# Antibody mutations against a YokE-like PH domain-containing protein

The surface this antibody Fv covers runs across strands, loops and helices of a YokE-like PH domain-containing protein from Mammaliicoccus, and it mixes charged, polar and nonpolar side chains.

Target sequence: MDKFDEMYDKTDYSHMSVLYKTTALVTINEDCKGDCGLFINDMFIVILNKKCDESYFLVSLHNITQKNGFLSKKAILEFPIEEDKVTIDFSFAKDRDNFIDSLNGMIESIRQKHEEEIEKERQEEYKKRDKKNIKRNALICLTKN

Starting antibody: VH: QVQLQESGPGLVKPSETLSLTCTVSGFSVSSHALHWVRQAPGKGLEWLGVIRNSGITNYNTPFTSRLTISVDTSKNQFSLKLSSVTAADTAVYYCARANGSPFDHWGQGTLVTVSS VL: EIVLTQSPDFQSVTPKEKVTITCRASQSVFKRLHWYQQKPDQSPKLLIKHVKVLKSGIPSRFSGSGSGTDFTLTINSLEAEDAATYYCQQSTDHPYTFGQGTKLEIK

Predicted complex (target, then binder):
Amino acid sequence: MDKFDEMYDKTDYSHMSVLYKTTALVTINEDCKGDCGLFINDMFIVILNKKCDESYFLVSLHNITQKNGFLSKKAILEFPIEEDKVTIDFSFAKDRDNFIDSLNGMIESIRQKHEEEIEKERQEEYKKRDKKNIKRNALICLTKN
Amino acid sequence: QVQLQESGPGLVKPSETLSLTCTVSGFSVSSHALHWVRQAPGKGLEWLGVIRNSGITNYNTPFTSRLTISVDTSKNQFSLKLSSVTAADTAVYYCARANGSPFDHWGQGTLVTVSS
Amino acid sequence: EIVLTQSPDFQSVTPKEKVTITCRASQSVFKRLHWYQQKPDQSPKLLIKHVKVLKSGIPSRFSGSGSGTDFTLTINSLEAEDAATYYCQQSTDHPYTFGQGTKLEIK
Repeated sequence: MDKFDEMYDKTDYSHMSVLYKTTALVTINEDCKGDCGLFINDMFIVILNKKCDESYFLVSLHNITQKNGFLSKKAILEFPIEEDKVTIDFSFAKDRDNFIDSLNGMIESIRQKHEEEIEKERQEEYKKRDKKNIKRNALICLTKN
Repeated sequence: QVQLQESGPGLVKPSETLSLTCTVSGFSVSSHALHWVRQAPGKGLEWLGVIRNSGITNYNTPFTSRLTISVDTSKNQFSLKLSSVTAADTAVYYCARANGSPFDHWGQGTLVTVSS
Repeated sequence: EIVLTQSPDFQSVTPKEKVTITCRASQSVFKRLHWYQQKPDQSPKLLIKHVKVLKSGIPSRFSGSGSGTDFTLTINSLEAEDAATYYCQQSTDHPYTFGQGTKLEIK
């Protein structure tokens, strides 16, 4: 894990707090496969090894598929906008289940925070319109006899 | 190191086909979505289209009948063909790679002039 | 098609001043809004991705903010080397689109 922490500190995300991290056998493509550091911050899953520097916007995650094989427990993360899949191979189903539960919890928290930000902006825009209408109405009164 | 480099003729006659190649190194053309973007002299950036690692293409609406983006995995290259060119197609053409959707790596660009 | 409208088109700015460039989208792009810097005769350079994530190696005087349809690029203390054209870009839906650009010059 220490070698992957050093890699994370060199990424675009070095000033973003890591909310969850682990290592696993990952396959994305022929350039990005093998033992990787997996880092989740408040926007991205970041996947690192010496040949791999990939990041995916967490709220783009559409689907998680679970596959069981001989001595493997896989989670397949689908990112439809990027049209990529991230296959994560765990030795034990418990580790996969814990990862999936943690991932879903973090994504839901991020989506809820985003919805709250949108609602705050909607409320502030509404307040600005009310102030503008009050000023306009006062101007109209001043122009009447 | 991730690098992209455009190559092709700098001068193309009207009504002919503009053909460009992007040679990449530090990654496989089959591993990332690969884009073409152009910029007419003194103008802004215009997205032309993408070829995905799945082989699926999407083109900007004005170019759907004229544009072909393809990949050659054996040469680690992808290409652009734009048919029936006019002077309006004079531009600097860039190839670019996306990582998580923004364009994090760009070629240096190549000027293509459409003139008789 | 999602139209991105930048403001202003052009700005002449005194060094060390704060610069604000806006980008308005015709419909929500969520957080898939990115900023590029382009100097004369150079390729565009990614500055900020996903509204606010500063690209490694970009000076901390650059920042981004906004959500939904309204986004801002801020340069807190303009340096001479920041004279360039700035573009916003959305990656929410095809076709991907750029703003028309904002040219910054030094007074």

All structures and binding outcomes here are computational estimates, and none has been measured. Residues are numbered sequentially along each chain, with no antibody numbering scheme. Each candidate is built on, and compared with, the current lead, which at first is the starting antibody.

## Heavy-chain N53K/N99E

Heavy-chain Asn53, in CDR-H2, hydrogen-bonds to target Asp84, while Asn99, in CDR-H3, only grazes target Asp53, Glu54 and Ser55. Is N53K/N99E neutral as far as predicted binding goes?

No, it is detrimental, and the starting antibody stays. The candidate cannot be placed reliably on the target. Glutamate may be repelled by the nearby acids, but the two mutations' effects cannot be separated.

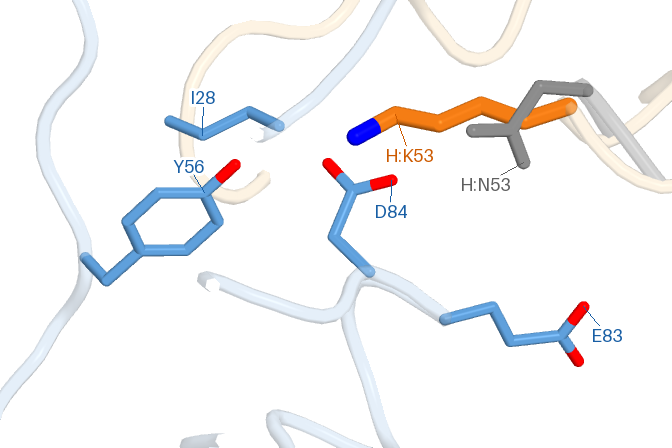
Heavy-chain N53K overlaid on the earlier pose near target Glu83 and Asp84, with the old side chain gray, the new one orange and target residues blue. The close-ups each come from a single predicted structure, whose polar contacts are dashed; the text counts only contacts that most of the models share.

## Heavy-chain I56R

Heavy-chain Ile56, in CDR-H2, scarcely reaches target Glu83. Is predicted binding preserved, improved or reduced following I56R?

It is greatly improved, and this candidate becomes the current lead. Arg56 forms a salt bridge with target Glu83, probably because a long, positive side chain can engage a carboxylate to which isoleucine offers little.

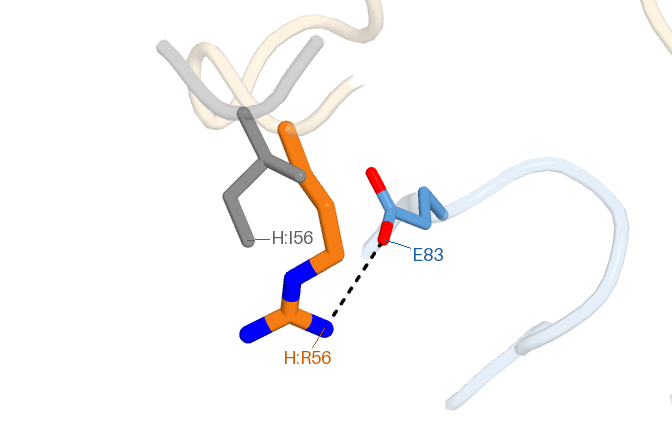
Heavy-chain I56R beside target Glu83.

## Heavy-chain N53G

Glycine at heavy-chain position 53 removes the asparagine amide that hydrogen-bonds to target Asp84. True or false: N53G strengthens predicted binding.

False; modelled binding gets weaker, and Asn53 stays. Gly53 makes no steady contact, and the antibody shifts on the target. The lost hydrogen bond and a more flexible loop could both contribute.

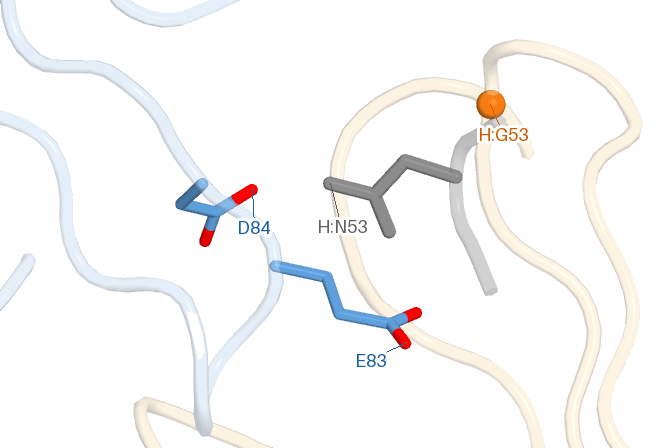
Heavy-chain N53G near target Glu83 and Asp84.

## Heavy-chain R52L

Heavy-chain Arg52, in CDR-H2, lies against target Glu83 and forms a salt bridge with it. What does R52L do to predicted affinity?

It reduces it sharply, so Arg52 is kept. No dependable binding arrangement emerges. Leucine cannot pair with a carboxylate, which makes the missing charge a likely cause.

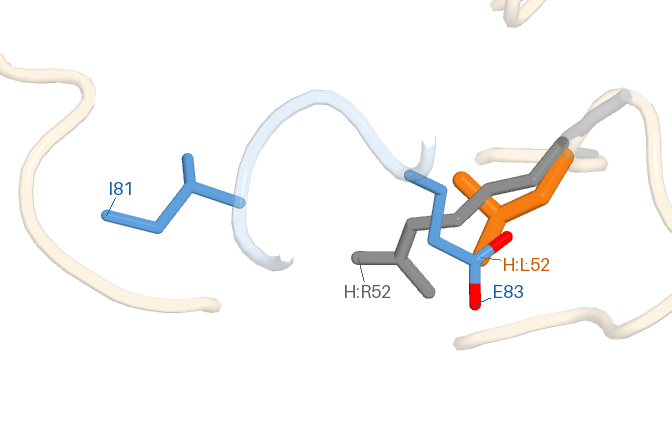
Heavy-chain R52L overlaid on the earlier pose near target Ile81 and Glu83.

## Heavy-chain N99Y

Heavy-chain Asn99 sits at the fringe of target Asp53, Glu54 and Ser55. Is the N99Y candidate expected to bind less or more avidly than the current lead?

Far less avidly, and it is dropped. Its placement is too uncertain to assign contacts, but a bulky, uncharged ring may fit poorly against this polar, acidic stretch.

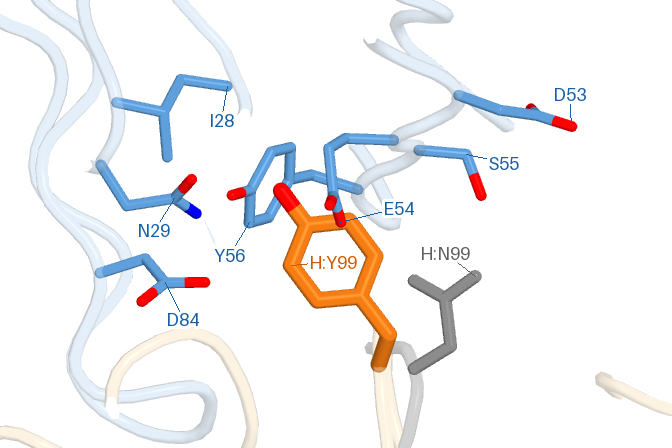
Heavy-chain N99Y overlaid on the earlier pose near target Asp53, Glu54 and Ser55.

## Light-chain R32K

Light-chain Arg32, in CDR-L1, rests against target Phe57 and Ile81 and hydrogen-bonds to target Ser60. Is R32K a neutral change for predicted binding?

No, it is strongly detrimental, and Arg32 remains. The model gives no trustworthy pose. Since lysine keeps the charge, arginine's reach and flat guanidinium group probably matter here.

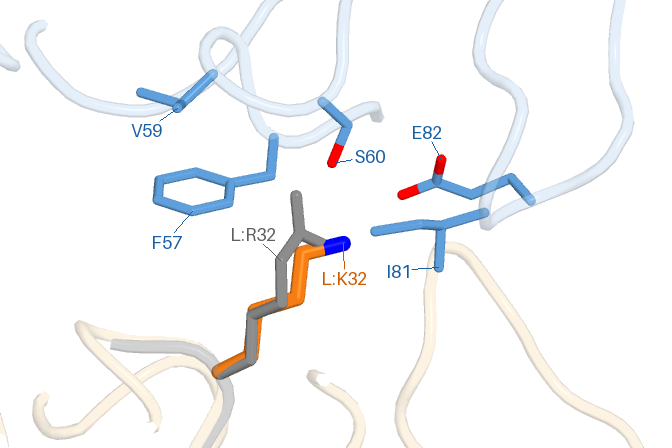
Light-chain R32K overlaid on the earlier pose near target Phe57, Ser60 and Ile81.

## Light-chain H50I/S56E

In CDR-L2, light-chain His50 nestles against target Phe44 and Phe57, and Ser56 hydrogen-bonds with target Asp12. Is predicted binding preserved, improved or reduced following H50I/S56E?

It is greatly reduced, the pose is uncertain, and neither mutation is kept. Isoleucine may match the aromatic patch less well than a flat ring does, and glutamate may repel target Asp12. Either could account for the loss.

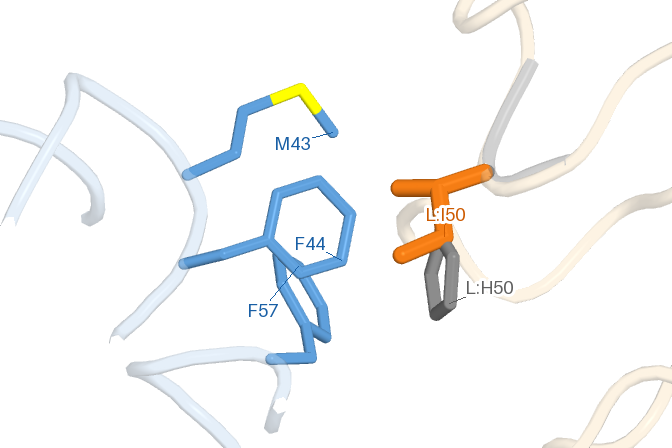
Light-chain H50I overlaid on the earlier pose near target Met43, Phe44 and Phe57.

## Heavy-chain R56S/light-chain S56G

Heavy-chain Arg56 pairs with target Glu83, while light-chain Ser56 hydrogen-bonds with target Asp12. True or false: heavy-chain R56S/light-chain S56G strengthens predicted binding.

False; computed binding gets much weaker, and the current lead stands. The new contacts cannot be read with confidence. Losing the arginine's salt bridge is a plausible cause, although glycine may also loosen the light-chain loop.

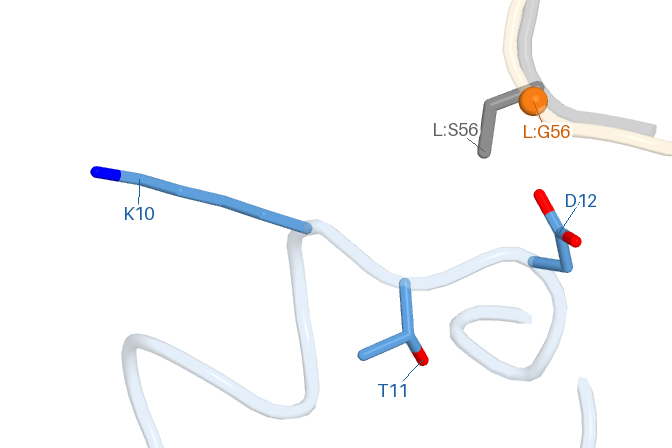
Light-chain S56G overlaid on the earlier pose near target Lys10, Thr11 and Asp12.

## Heavy-chain N99K

Heavy-chain Asn99 still makes only glancing contact with target Asp53, Glu54 and Ser55. What does N99K do to predicted affinity?

It raises it, and N99K joins heavy-chain I56R in the current lead. Lys99 lies along target Asp53, forming a salt bridge with its side chain and a hydrogen bond to its backbone. A slender, positive side chain seems to suit this acidic spot, consistent with the poorer showing of the tyrosine and glutamate candidates.

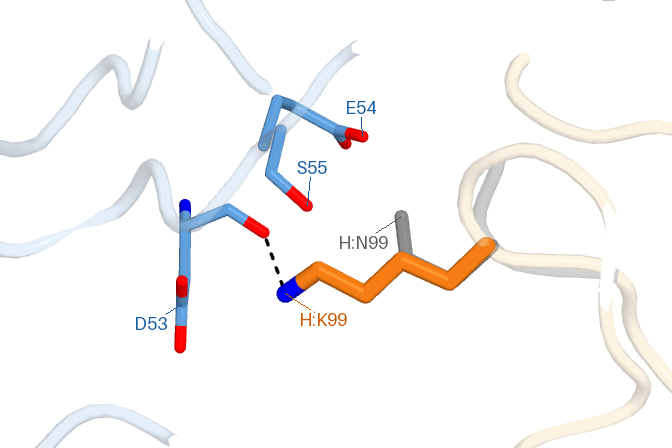
Heavy-chain N99K beside target Asp53, Glu54 and Ser55.

## Light-chain V53K

Light-chain Val53, in CDR-L2, is tucked against target Tyr13, Met16, Met43 and Phe44. Is the V53K candidate expected to bind less or more avidly than the current lead?

Much less avidly, so Val53 stays. No reliable pose is found, but burying a charge among aromatic and methionine side chains is probably costly. The value of a lysine appears to depend on its immediate neighbors.

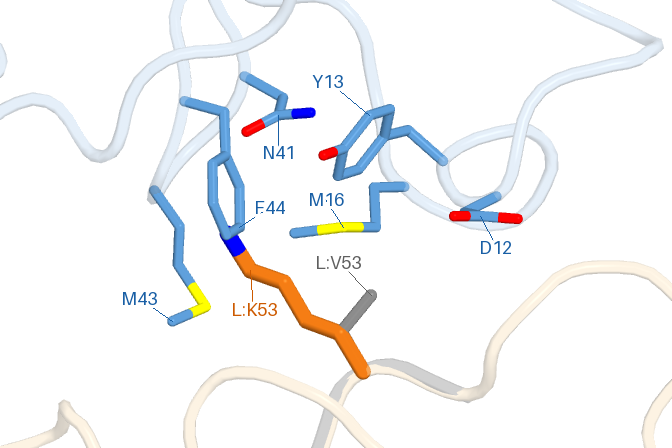
Light-chain V53K overlaid on the earlier pose near target Tyr13, Met16, Met43 and Phe44.

## Light-chain K55H

Light-chain Lys55, in CDR-L2, forms a salt bridge with target Asp12. Is K55H neutral as far as predicted binding goes?

No, it is highly detrimental and is discarded. His55 hardly reaches target Asp12, likely because histidine is shorter and mostly uncharged. Light-chain Lys49 also loses its hold on target Tyr13, and heavy-chain Lys99 loses its packing against target Asp53.

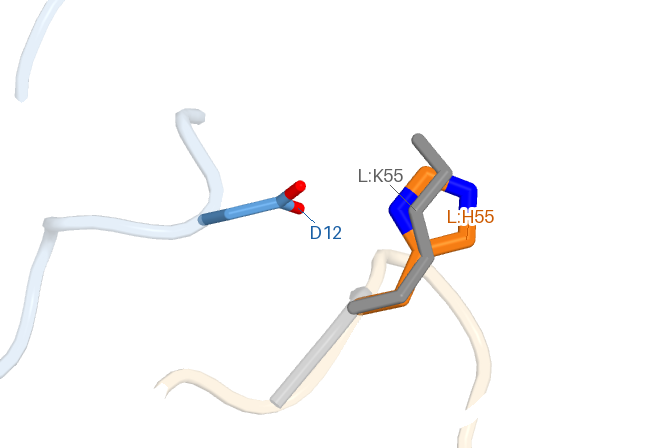
Light-chain K55H beside target Asp12.

## Light-chain L54N

Light-chain Leu54, in CDR-L2, only brushes target Asp12. Is predicted binding preserved, improved or reduced following L54N?

It is roughly preserved, and the current lead keeps leucine. Asn54 is just as marginal a contact, which may explain the tolerance. A salt bridge appears between light-chain Arg32 and target Glu82, without evident benefit.

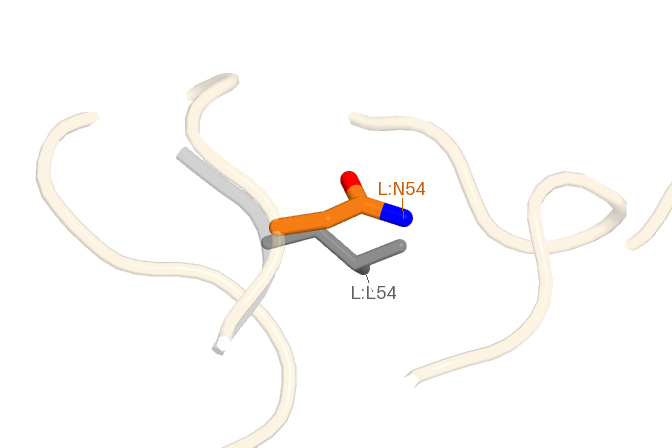
Light-chain L54N, with no target residue close enough to be drawn.

## Heavy-chain R52L

In the current lead, which now carries heavy-chain Lys99, heavy-chain Arg52 still lies against target Glu83 and pairs with its charge. True or false: R52L strengthens predicted binding in this setting.

False; modelled binding again gets much weaker, and Arg52 stays. This time the contacts can be read: Leu52 still touches target Glu83, but the salt bridge is gone, suggesting that packing alone is insufficient. Elsewhere, light-chain Ser56 trades packing for a hydrogen bond at target Asp12.

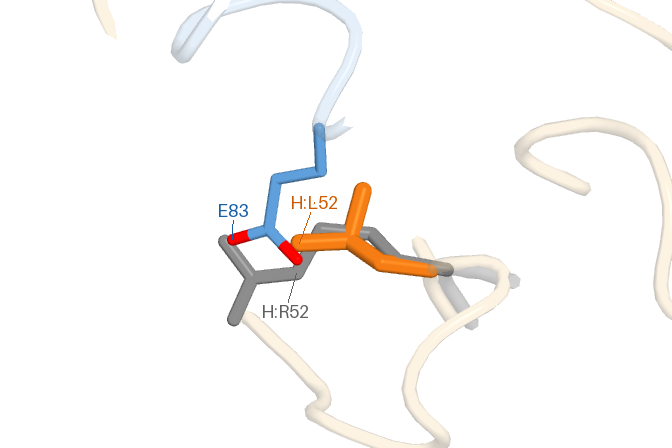
Heavy-chain R52L beside target Glu83.

## Light-chain R32K

Light-chain Arg32 still contacts target Phe57 and Ile81 and hydrogen-bonds to target Ser60. With heavy-chain Lys99 present, what does R32K do to predicted affinity?

It reduces it, and arginine is retained. Lys32 keeps the contacts with target Phe57 and Ser60 but loses Ile81. This supports the idea that arginine's shape contributes something beyond its charge.

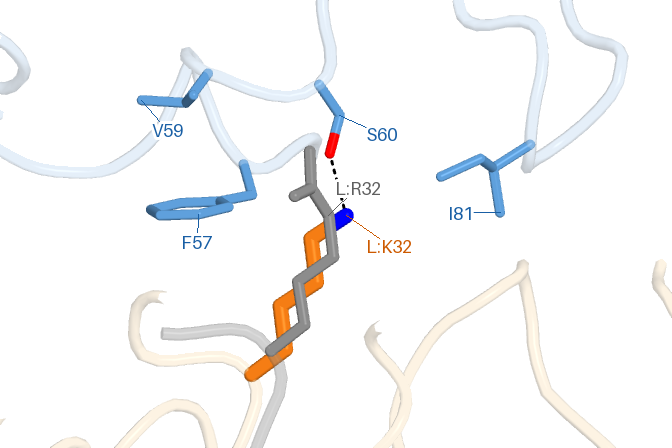
Light-chain R32K near target Phe57, Val59, Ser60 and Ile81.

## Heavy-chain H32R/N53K

Heavy-chain His32, in CDR-H1, hydrogen-bonds to target Glu54, as heavy-chain Asn53 does to target Asp84. Is the H32R/N53K candidate expected to bind less or more avidly than the current lead?

Far more avidly, and both mutations are carried forward. Arg32 forms a salt bridge with target Glu54, while Lys53 forms one with target Asp84 and uses its backbone to hydrogen-bond to target Glu83. Heavy-chain Ser54 gains a backbone hydrogen bond to that glutamate too, and light-chain Ser28 and Lys31 pick up target His114 and Met43, respectively. Hydrogen bonds from heavy-chain Ser28 and Ser30 to the target's Glu30–Asp31 segment are lost.

Turning hydrogen bonds into charge pairs probably drives the gain, though neither mutation can be credited alone. The earlier N53K/N99E loss may therefore reflect the glutamate or the different background.

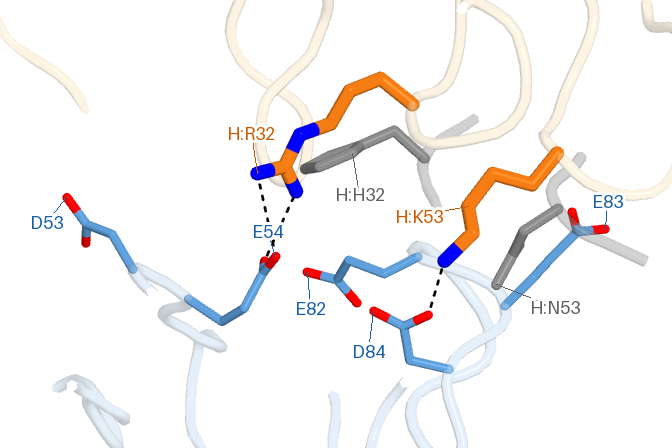
Heavy-chain H32R/N53K near target Glu54, Glu83 and Asp84.

## Heavy-chain K53Y/S54R

Heavy-chain Lys53 pairs with target Asp84, and both it and heavy-chain Ser54 hydrogen-bond to target Glu83. Is K53Y/S54R a neutral change for predicted binding?

No, it is severely detrimental and is not kept. Neither Tyr53 nor Arg54 holds a steady contact. Serines in CDR-H1 bond to target Glu30 and Asp31 again, while the light chain loses contacts with target His114 and Met43. The pair likely disrupts the fit of CDR-H2, and the added arginine does not compensate.

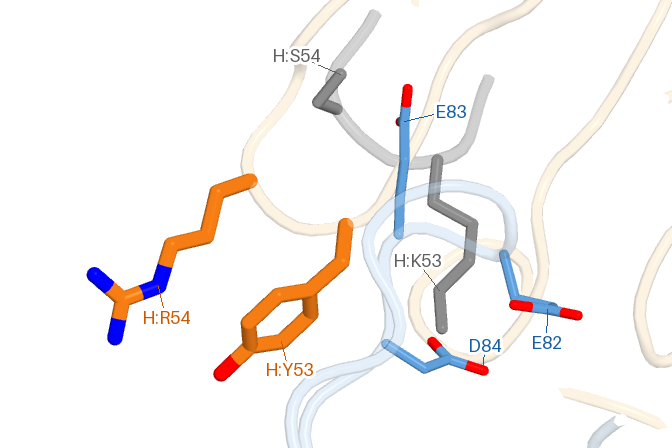
Heavy-chain K53Y/S54R near target Glu82, Glu83 and Asp84.

## Light-chain S56R

Light-chain Ser56 sits against target Asp12 and hydrogen-bonds to it through its own backbone. Is predicted binding preserved, improved or reduced following S56R?

It is essentially preserved, and serine stays. Arg56 keeps the backbone bond, leans on target Lys10 and hydrogen-bonds to the backbone of target Asp9 and Lys10. The contacts do not explain why these additions bring no clear gain.

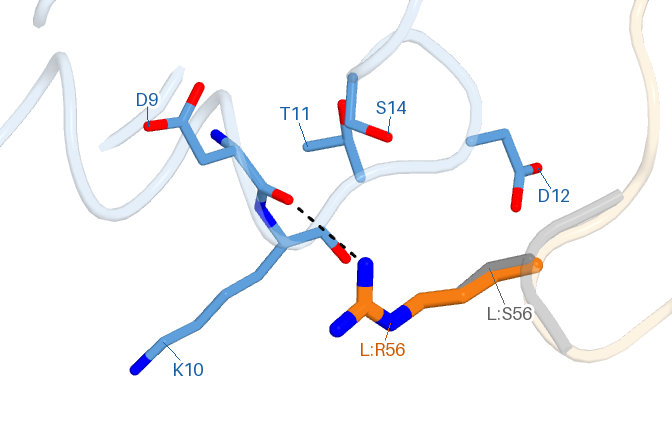
Light-chain S56R near target Asp9, Lys10 and Asp12.

## What this target wants from a binder

The best design overall carries heavy-chain H32R/N53K/I56R/N99K. It is predicted to bind far better than the starting antibody, with a confidently modelled interface.

Final sequence: VH: QVQLQESGPGLVKPSETLSLTCTVSGFSVSSRALHWVRQAPGKGLEWLGVIRKSGRTNYNTPFTSRLTISVDTSKNQFSLKLSSVTAADTAVYYCARAKGSPFDHWGQGTLVTVSS VL: EIVLTQSPDFQSVTPKEKVTITCRASQSVFKRLHWYQQKPDQSPKLLIKHVKVLKSGIPSRFSGSGSGTDFTLTINSLEAEDAATYYCQQSTDHPYTFGQGTKLEIK

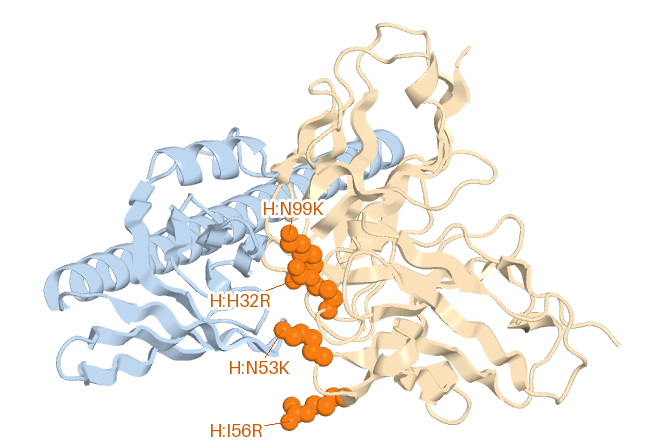
The whole final complex, with the target pale blue, the antibody pale orange and side chains that differ from the start as orange spheres.

The predictions favor long, positive heavy-chain side chains facing the target's acids: Arg32 at target Glu54, Arg52 at target Glu83, Lys53 at target Asp84 and Lys99 at target Asp53. Heavy-chain Ser54 adds hydrogen bonds to target Glu83. Heavy-chain Arg56 is strongly favored when introduced, although its salt bridge is not among the final modelled contacts.

On the light chain, they favor arginine over lysine at position 32, against target Phe57 and Ser60, along with nonpolar Val53 against target Tyr13 and Met16, and Lys55 paired with target Asp12. Light-chain His50 covers target Met43, Phe44 and Phe57, though it is never changed alone. Light-chain Phe30, Lys31 and Lys49 add untested contacts, while light-chain positions 54 and 56 tolerate asparagine and arginine, respectively.

The predictions argue against removing the salt bridges to target Glu83 and Asp12, putting charge into the patch around target Met16, or using glycine at heavy-chain position 53 or tyrosine at heavy-chain position 99. Placing glutamate beside the target's acids also looks unfavorable, though that evidence comes only from paired mutations.